Engineer: The target is the bacterial competence protein ComFB: MHLELDIHNYYEHLVVERLHEDNLYKSYDKEFLADLCCLALSKLPARYIRHEVDMAFYLSVEQRTSMVEESRKAVRESLDYLLTKSDE

The starting minibinder is: SPYFIFYGLKSQILKNLRIFVNTGSKESMELTMKYIRDALDLIRKYRNRFFYKMFLKFLKRIRFRTKQRGFTELFEFVKEMVKELEALQ

Predicted starting complex, target first:
Amino acid sequence: MHLELDIHNYYEHLVVERLHEDNLYKSYDKEFLADLCCLALSKLPARYIRHEVDMAFYLSVEQRTSMVEESRKAVRESLDYLLTKSDE
Amino acid sequence: SPYFIFYGLKSQILKNLRIFVNTGSKESMELTMKYIRDALDLIRKYRNRFFYKMFLKFLKRIRFRTKQRGFTELFEFVKEMVKELEALQ
């Protein structure tokens, strides 16, 4: 028996959305992007959900905008770190 | 690519749905409906089983929440889109 709760962190959706918005998937390979996402998610709080749709009903526009900005900052900082590290 | 287009449509649905839920904007409700229809048309055109299963789950959750919140016009529209999607397979 295994537990299939389909629970995930809403910030995963926001981080992936950021990768698309900034065209990062076209600039970096899958391994680099996976490392980037791990670092970015480590800088973000958790918002556990089962359905992404529910957040359209639960979050105000202002609340989601704040979460998007948090995610943008986390992705930017993580990218800067990884790019600086690779230069070393 | 149909993959990129499909996820873009899903993003637009969620964006306009959120605005409608928060403000009651009729324009945002109409855009939600438009993008749902566009995504259904894309699924009908490309017959991708993954898009079908994912979008069916997605629409069923919207149907549930719009009924719960008493958004009658949007609920009835989404209910019909679920029926259309189920009839494709």

Every verdict on binding comes from scoring a predicted interface, so neither structures nor outcomes are measured.

What does R61S do in the binder's third helix?

Analyst: Predicted affinity falls sharply. Binder R61 lies against target H51 and V53 and forms a salt bridge with D54. Serine is probably too short to do either job, though the mutant cannot be placed reliably enough to read its contacts. The starting design remains the parent.

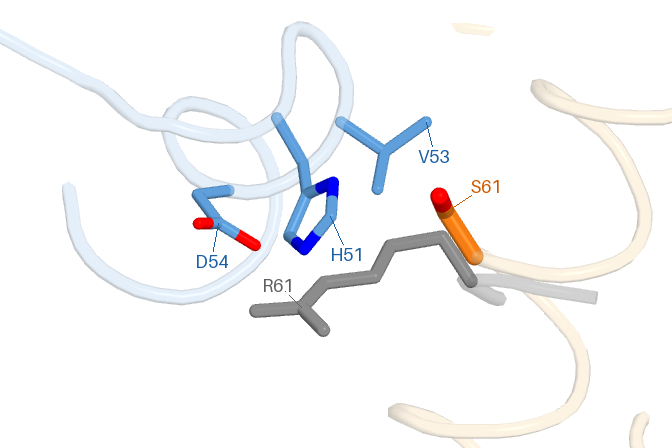
R61S beside target H51, V53 and D54, with the old side chain gray, the new one orange and target residues blue. The close-ups each come from a single predicted structure, whose polar contacts are dashed; the text goes by what most predictions agree on, which may be fewer bonds.

Engineer: What about V21E, in the first helix?

Analyst: It comes out behind in the prediction. Glutamate touches target F57 as valine does, but the binder shifts. Its N22 loses hydrogen bonds to the backbone of target L59 and V61, while its F4 meets target L19, K30 and L33. The cost may lie in that rearrangement.

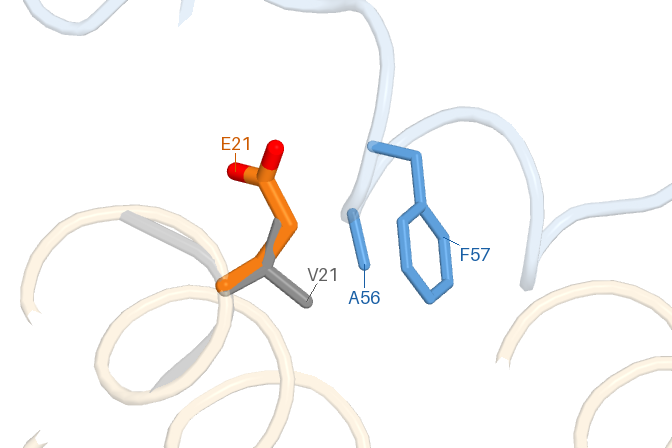
V21E near target A56 and F57, with the old binder laid onto the new pose.

Engineer: And L14Y, on the same helix?

Analyst: That is predicted to diminish binding. Leucine rests on target E52 and V53. Tyrosine gives up V53, reaches M55 and R64, and hydrogen-bonds to target Y10 and the A56 backbone. The wider reach apparently does not make up for leucine's fit.

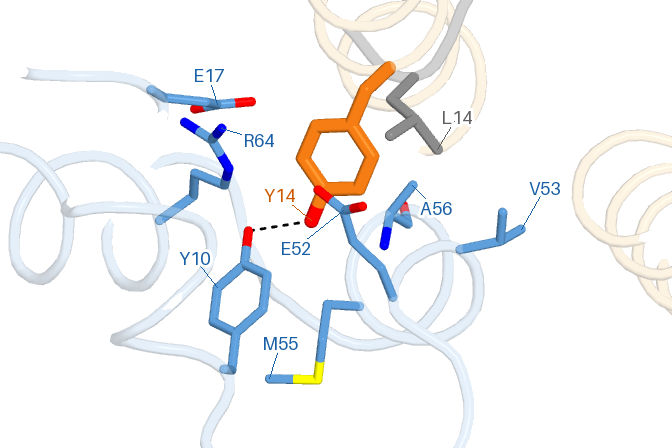
L14Y among target Y10, E52, V53, M55, A56 and R64.

Engineer: How does T66V fare in the third helix?

Analyst: It is about level with the parent by the score. Both similarly shaped side chains touch target F57. Binder S11 gains a hydrogen bond to target E17 while binder N22 loses its bonds to the target backbone, possibly an even trade. Threonine stays.

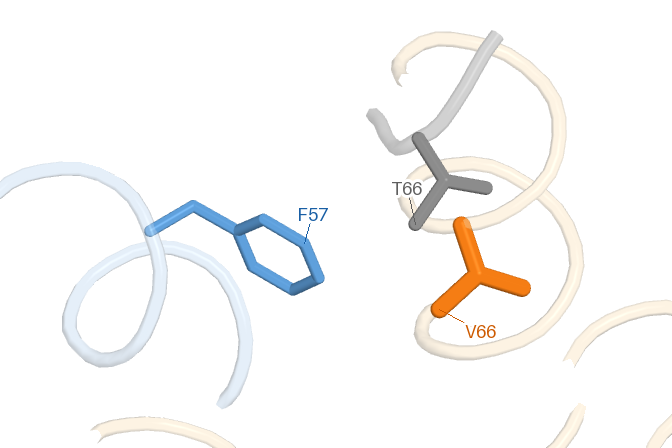
T66V beside target F57.

Engineer: What happens with F71L, in a binder loop?

Analyst: Predicted affinity hardly moves. Phenylalanine sits against target F57, which leucine only grazes. Binder R69 gains a hydrogen bond to that residue's backbone, and binder N22 loses one to target V61. The substitution is not kept.

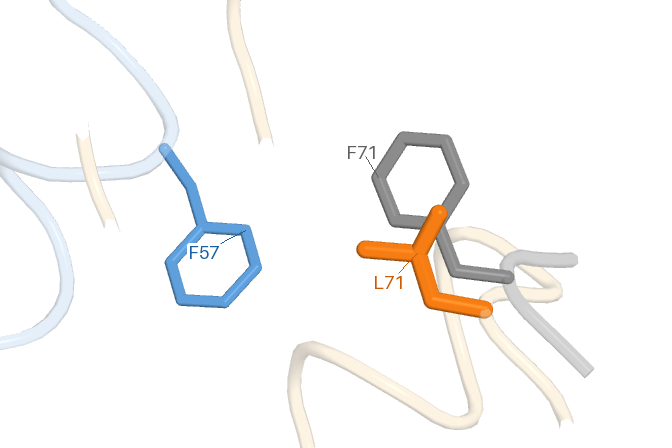
F71L next to target F57.

Engineer: And R18N, in the first helix?

Analyst: Predicted affinity rises, and this mutant becomes the parent. Arginine touches target A56 and R64, bringing two positive charges together. Asparagine keeps both contacts, adds target V61 and hydrogen-bonds to the backbone of A56 and L59, although binder N22 loses its bond to V61. Relief of repulsion and the amide's new bonds may both contribute.

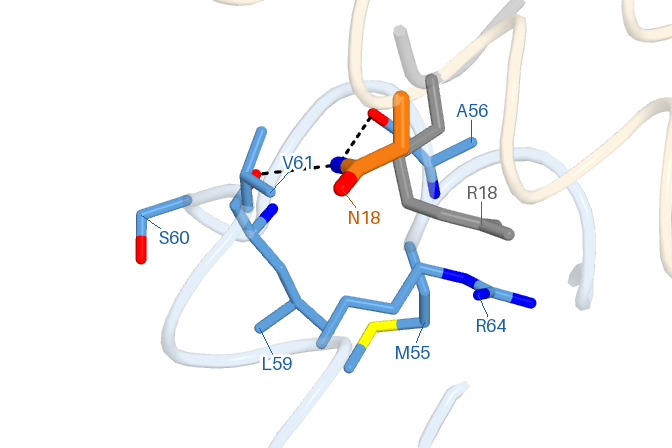
R18N among target A56, L59, V61 and R64.

Engineer: What does R49E do in the third helix?

Analyst: The prediction is essentially unchanged. Neither residue makes lasting contact with the target, which probably explains why reversing the charge matters so little. The parent keeps arginine.

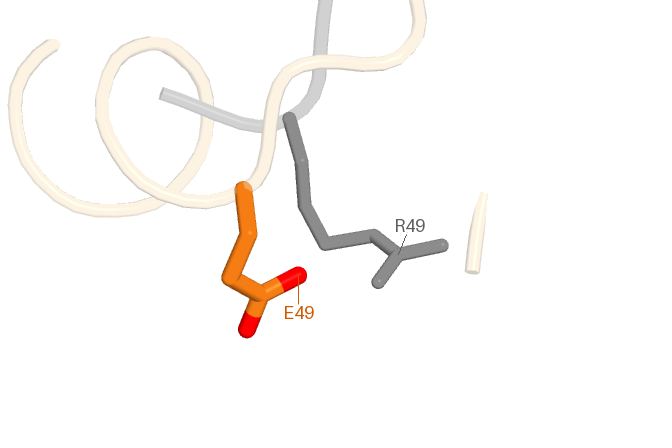
R49E, with no target residue near enough to be drawn.

Engineer: And R65I, further along that helix?

Analyst: It roughly ties with the parent by the score and is set aside. Isoleucine preserves the contact with target F57 but loses the salt bridge to D54, and binder R69 comes off F57. The contacts do not explain why these losses are tolerated.

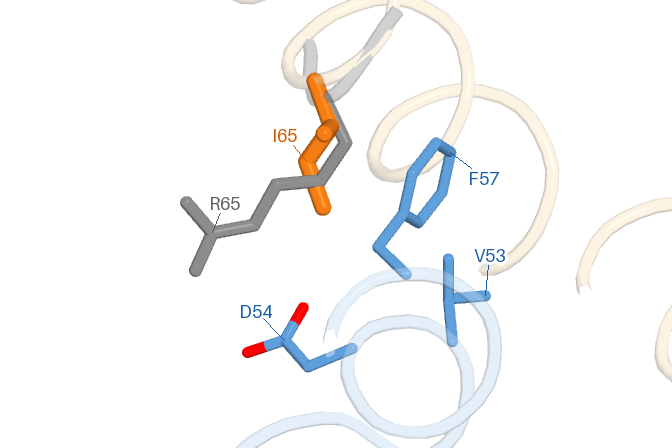
R65I near target V53, D54 and F57.

Engineer: How about I19W, in the first helix?

Analyst: Predicted binding stays about the same, so isoleucine remains. Either side chain leans on target V61. Elsewhere, binder F4 reaches target K30 and L33 and binder S11 bonds to the target H13 backbone, while binder L14 leaves target E52. The large ring brings no evident net benefit.

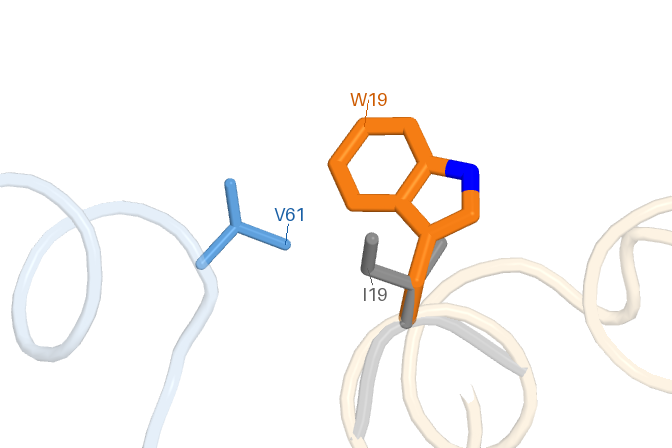
I19W beside target V61, with the old binder laid onto the new pose.

Engineer: What comes of S11A, also in the first helix?

Analyst: It makes little difference to the prediction. Serine's hydrogen bond to target E21 gives way to alanine's contact with target E17, suggesting that the hydroxyl is dispensable. The parent is unchanged.

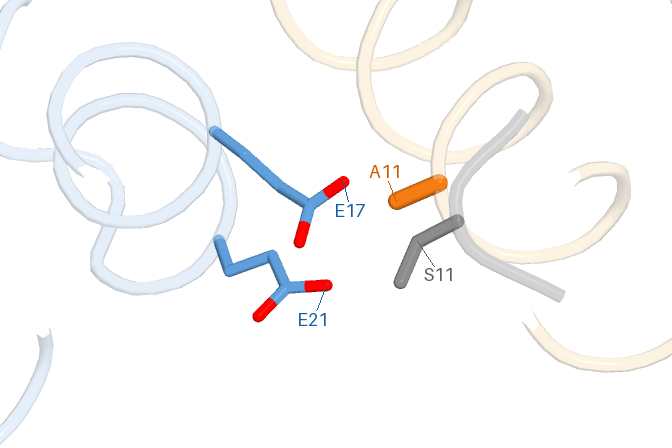
S11A near target E17 and E21.

Engineer: And F4S, near the start of that helix?

Analyst: This mutant comes out ahead in the prediction. Phenylalanine lies against target E21, whereas serine sits against target H20 and hydrogen-bonds to it. A small hydroxyl group plausibly suits this polar patch better than a bulky hydrophobic ring. F4S joins R18N in the parent.

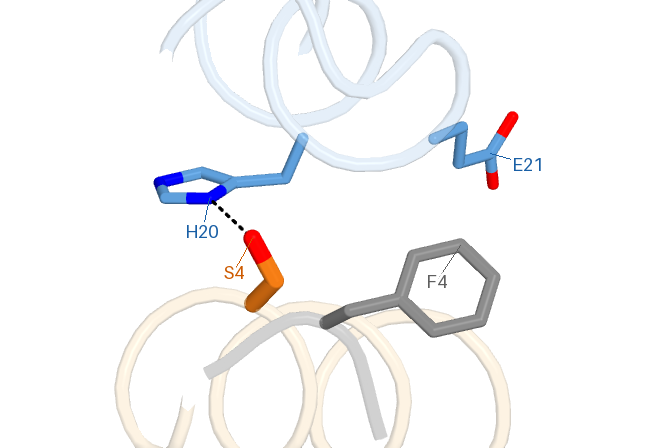
F4S beside target H20 and E21.

Engineer: What does V21E do on this parent?

Analyst: Predicted affinity holds roughly steady, and valine stays. Glutamate again keeps the contact with target F57, though binder T66 loses its own and binder I19 leaves target V61. The earlier shift and loss of binder N22's bonds do not recur, so the penalty seems to depend on the surrounding design.

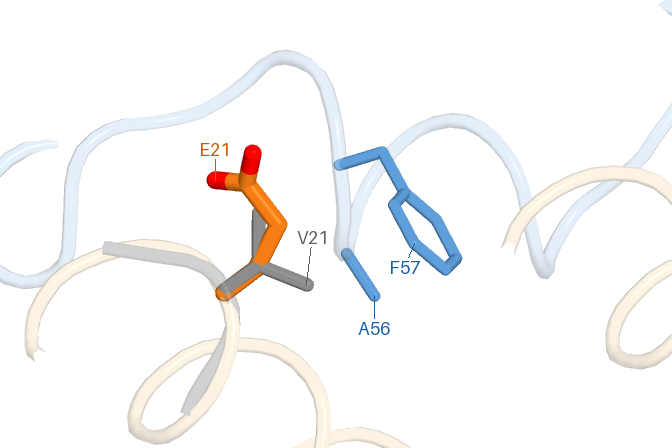
V21E next to target A56 and F57.

Engineer: How does N18F fare in the first helix?

Analyst: It is inferior by the score. Phenylalanine spreads over target A56, L59, S60, V61 and R64, but its ring cannot make asparagine's hydrogen bonds to the backbone. Despite new contacts with target H13 and E17, the binder also loses the bond from its S4 to target H20 and the packing of its Y7. Any of these losses could matter.

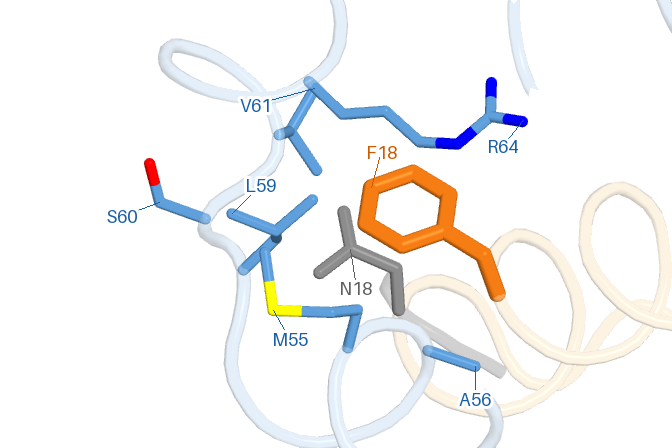
N18F among target A56, L59, S60, V61 and R64.

Engineer: And L14W, a helical turn away?

Analyst: Predicted affinity falls. Tryptophan touches target Y10, M55, A56, L59 and R64 and bonds to the E52 backbone, but like tyrosine it abandons V53. Binder N18 also loses touch with target V61 and R64. Both aromatic substitutions suggest that this site suits leucine's smaller, branched shape.

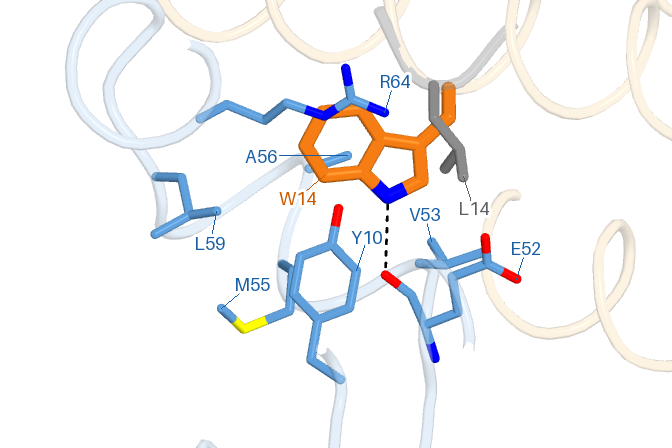
L14W among target Y10, E52, V53, M55, A56, L59 and R64.

Engineer: What about N18W?

Analyst: It comes out behind in the prediction. Tryptophan retains the contacts with target A56, V61 and R64 and a hydrogen bond to the L59 backbone, but lacks the bond to A56. As with phenylalanine, binder S4 loses its bond to target H20, and binder Y7 leaves V16 and H20. Bulk here may disturb how the whole first helix sits.

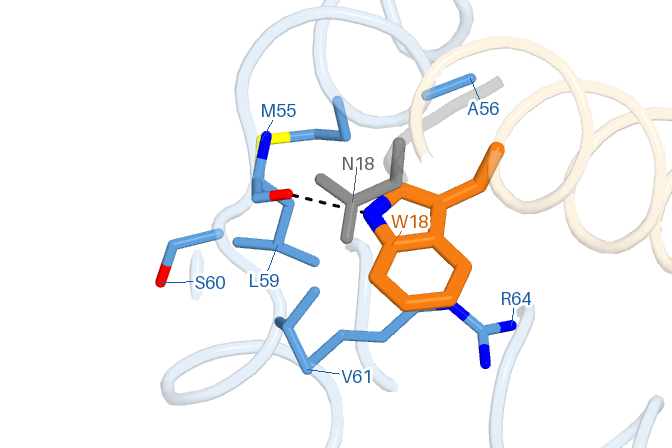
N18W among target A56, L59, V61 and R64.

Engineer: What does Y7F do in that helix?

Analyst: The two designs are about even by the score. Both rings rest on target V16 and H20, so tyrosine's hydroxyl appears to add little. The substitution is not carried forward.

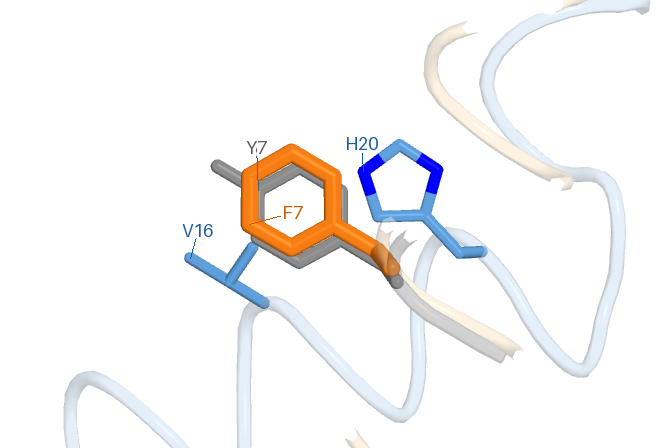
Y7F beside target V16 and H20.

Engineer: And F71V, in the loop?

Analyst: Predicted binding is much the same, and phenylalanine stays. Valine has no consistent contact with target F57 or anything else on the target. As in the leucine mutant, binder R69 gains a hydrogen bond to the F57 backbone, which may compensate.

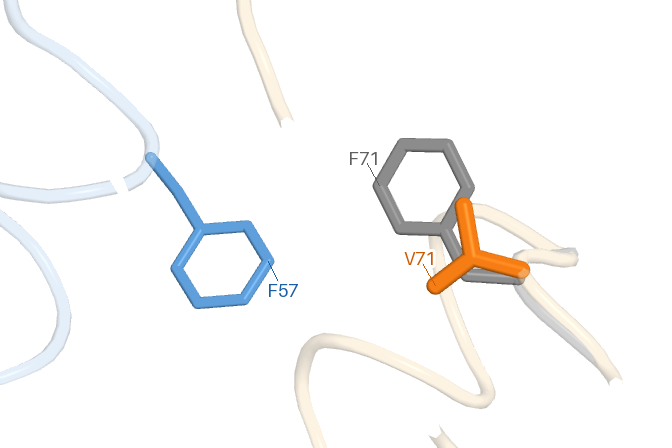
F71V near target F57.

Engineer: Which design is best overall?

Analyst: The one carrying F4S and R18N, which is far superior to the start by the score and has a confidently predicted interface: SPYSIFYGLKSQILKNLNIFVNTGSKESMELTMKYIRDALDLIRKYRNRFFYKMFLKFLKRIRFRTKQRGFTELFEFVKEMVKELEALQ

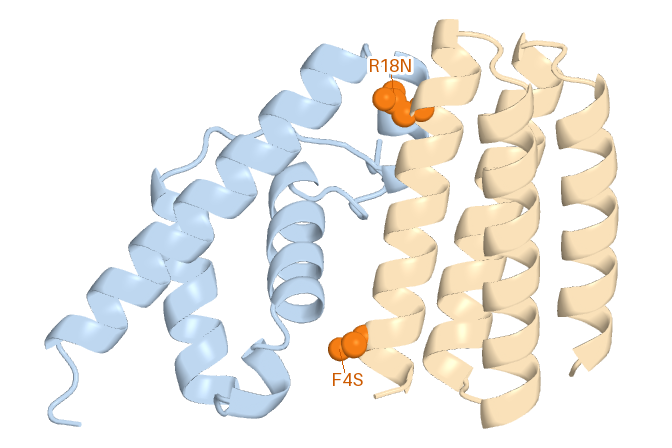
The whole final complex, with the target pale blue, the binder pale orange and the side chains that differ from the start as orange spheres.

Engineer: What does this target want from a binder?

Analyst: The predictions favor two helices covering target V53, A56 and F57 with largely hydrophobic side chains. Binder L14, F58 and I62 gather around V53, while binder L17, V21 and T66, with F71 from the loop, meet F57. Salt bridges join binder K10, K57 and R61 to target E52, D6 and D54, respectively. The lysines are untested, but arginine at binder position 61 is strongly favored over serine.

Along the binder's first helix, the predictions favor a small polar residue at 4 for target H20, leucine at 14, and a compact, neutral amide at 18 that, along with binder N22, hydrogen-bonds to the target backbone. They disfavor large aromatics at 14 and 18, even when these touch more of the target, and arginine at 18 beside target R64. Glutamate at binder position 21 is neutral at best. Binder positions 7, 11, 19, 49, 65, 66 and 71 each tolerate the substitutions tried, with no predicted gain.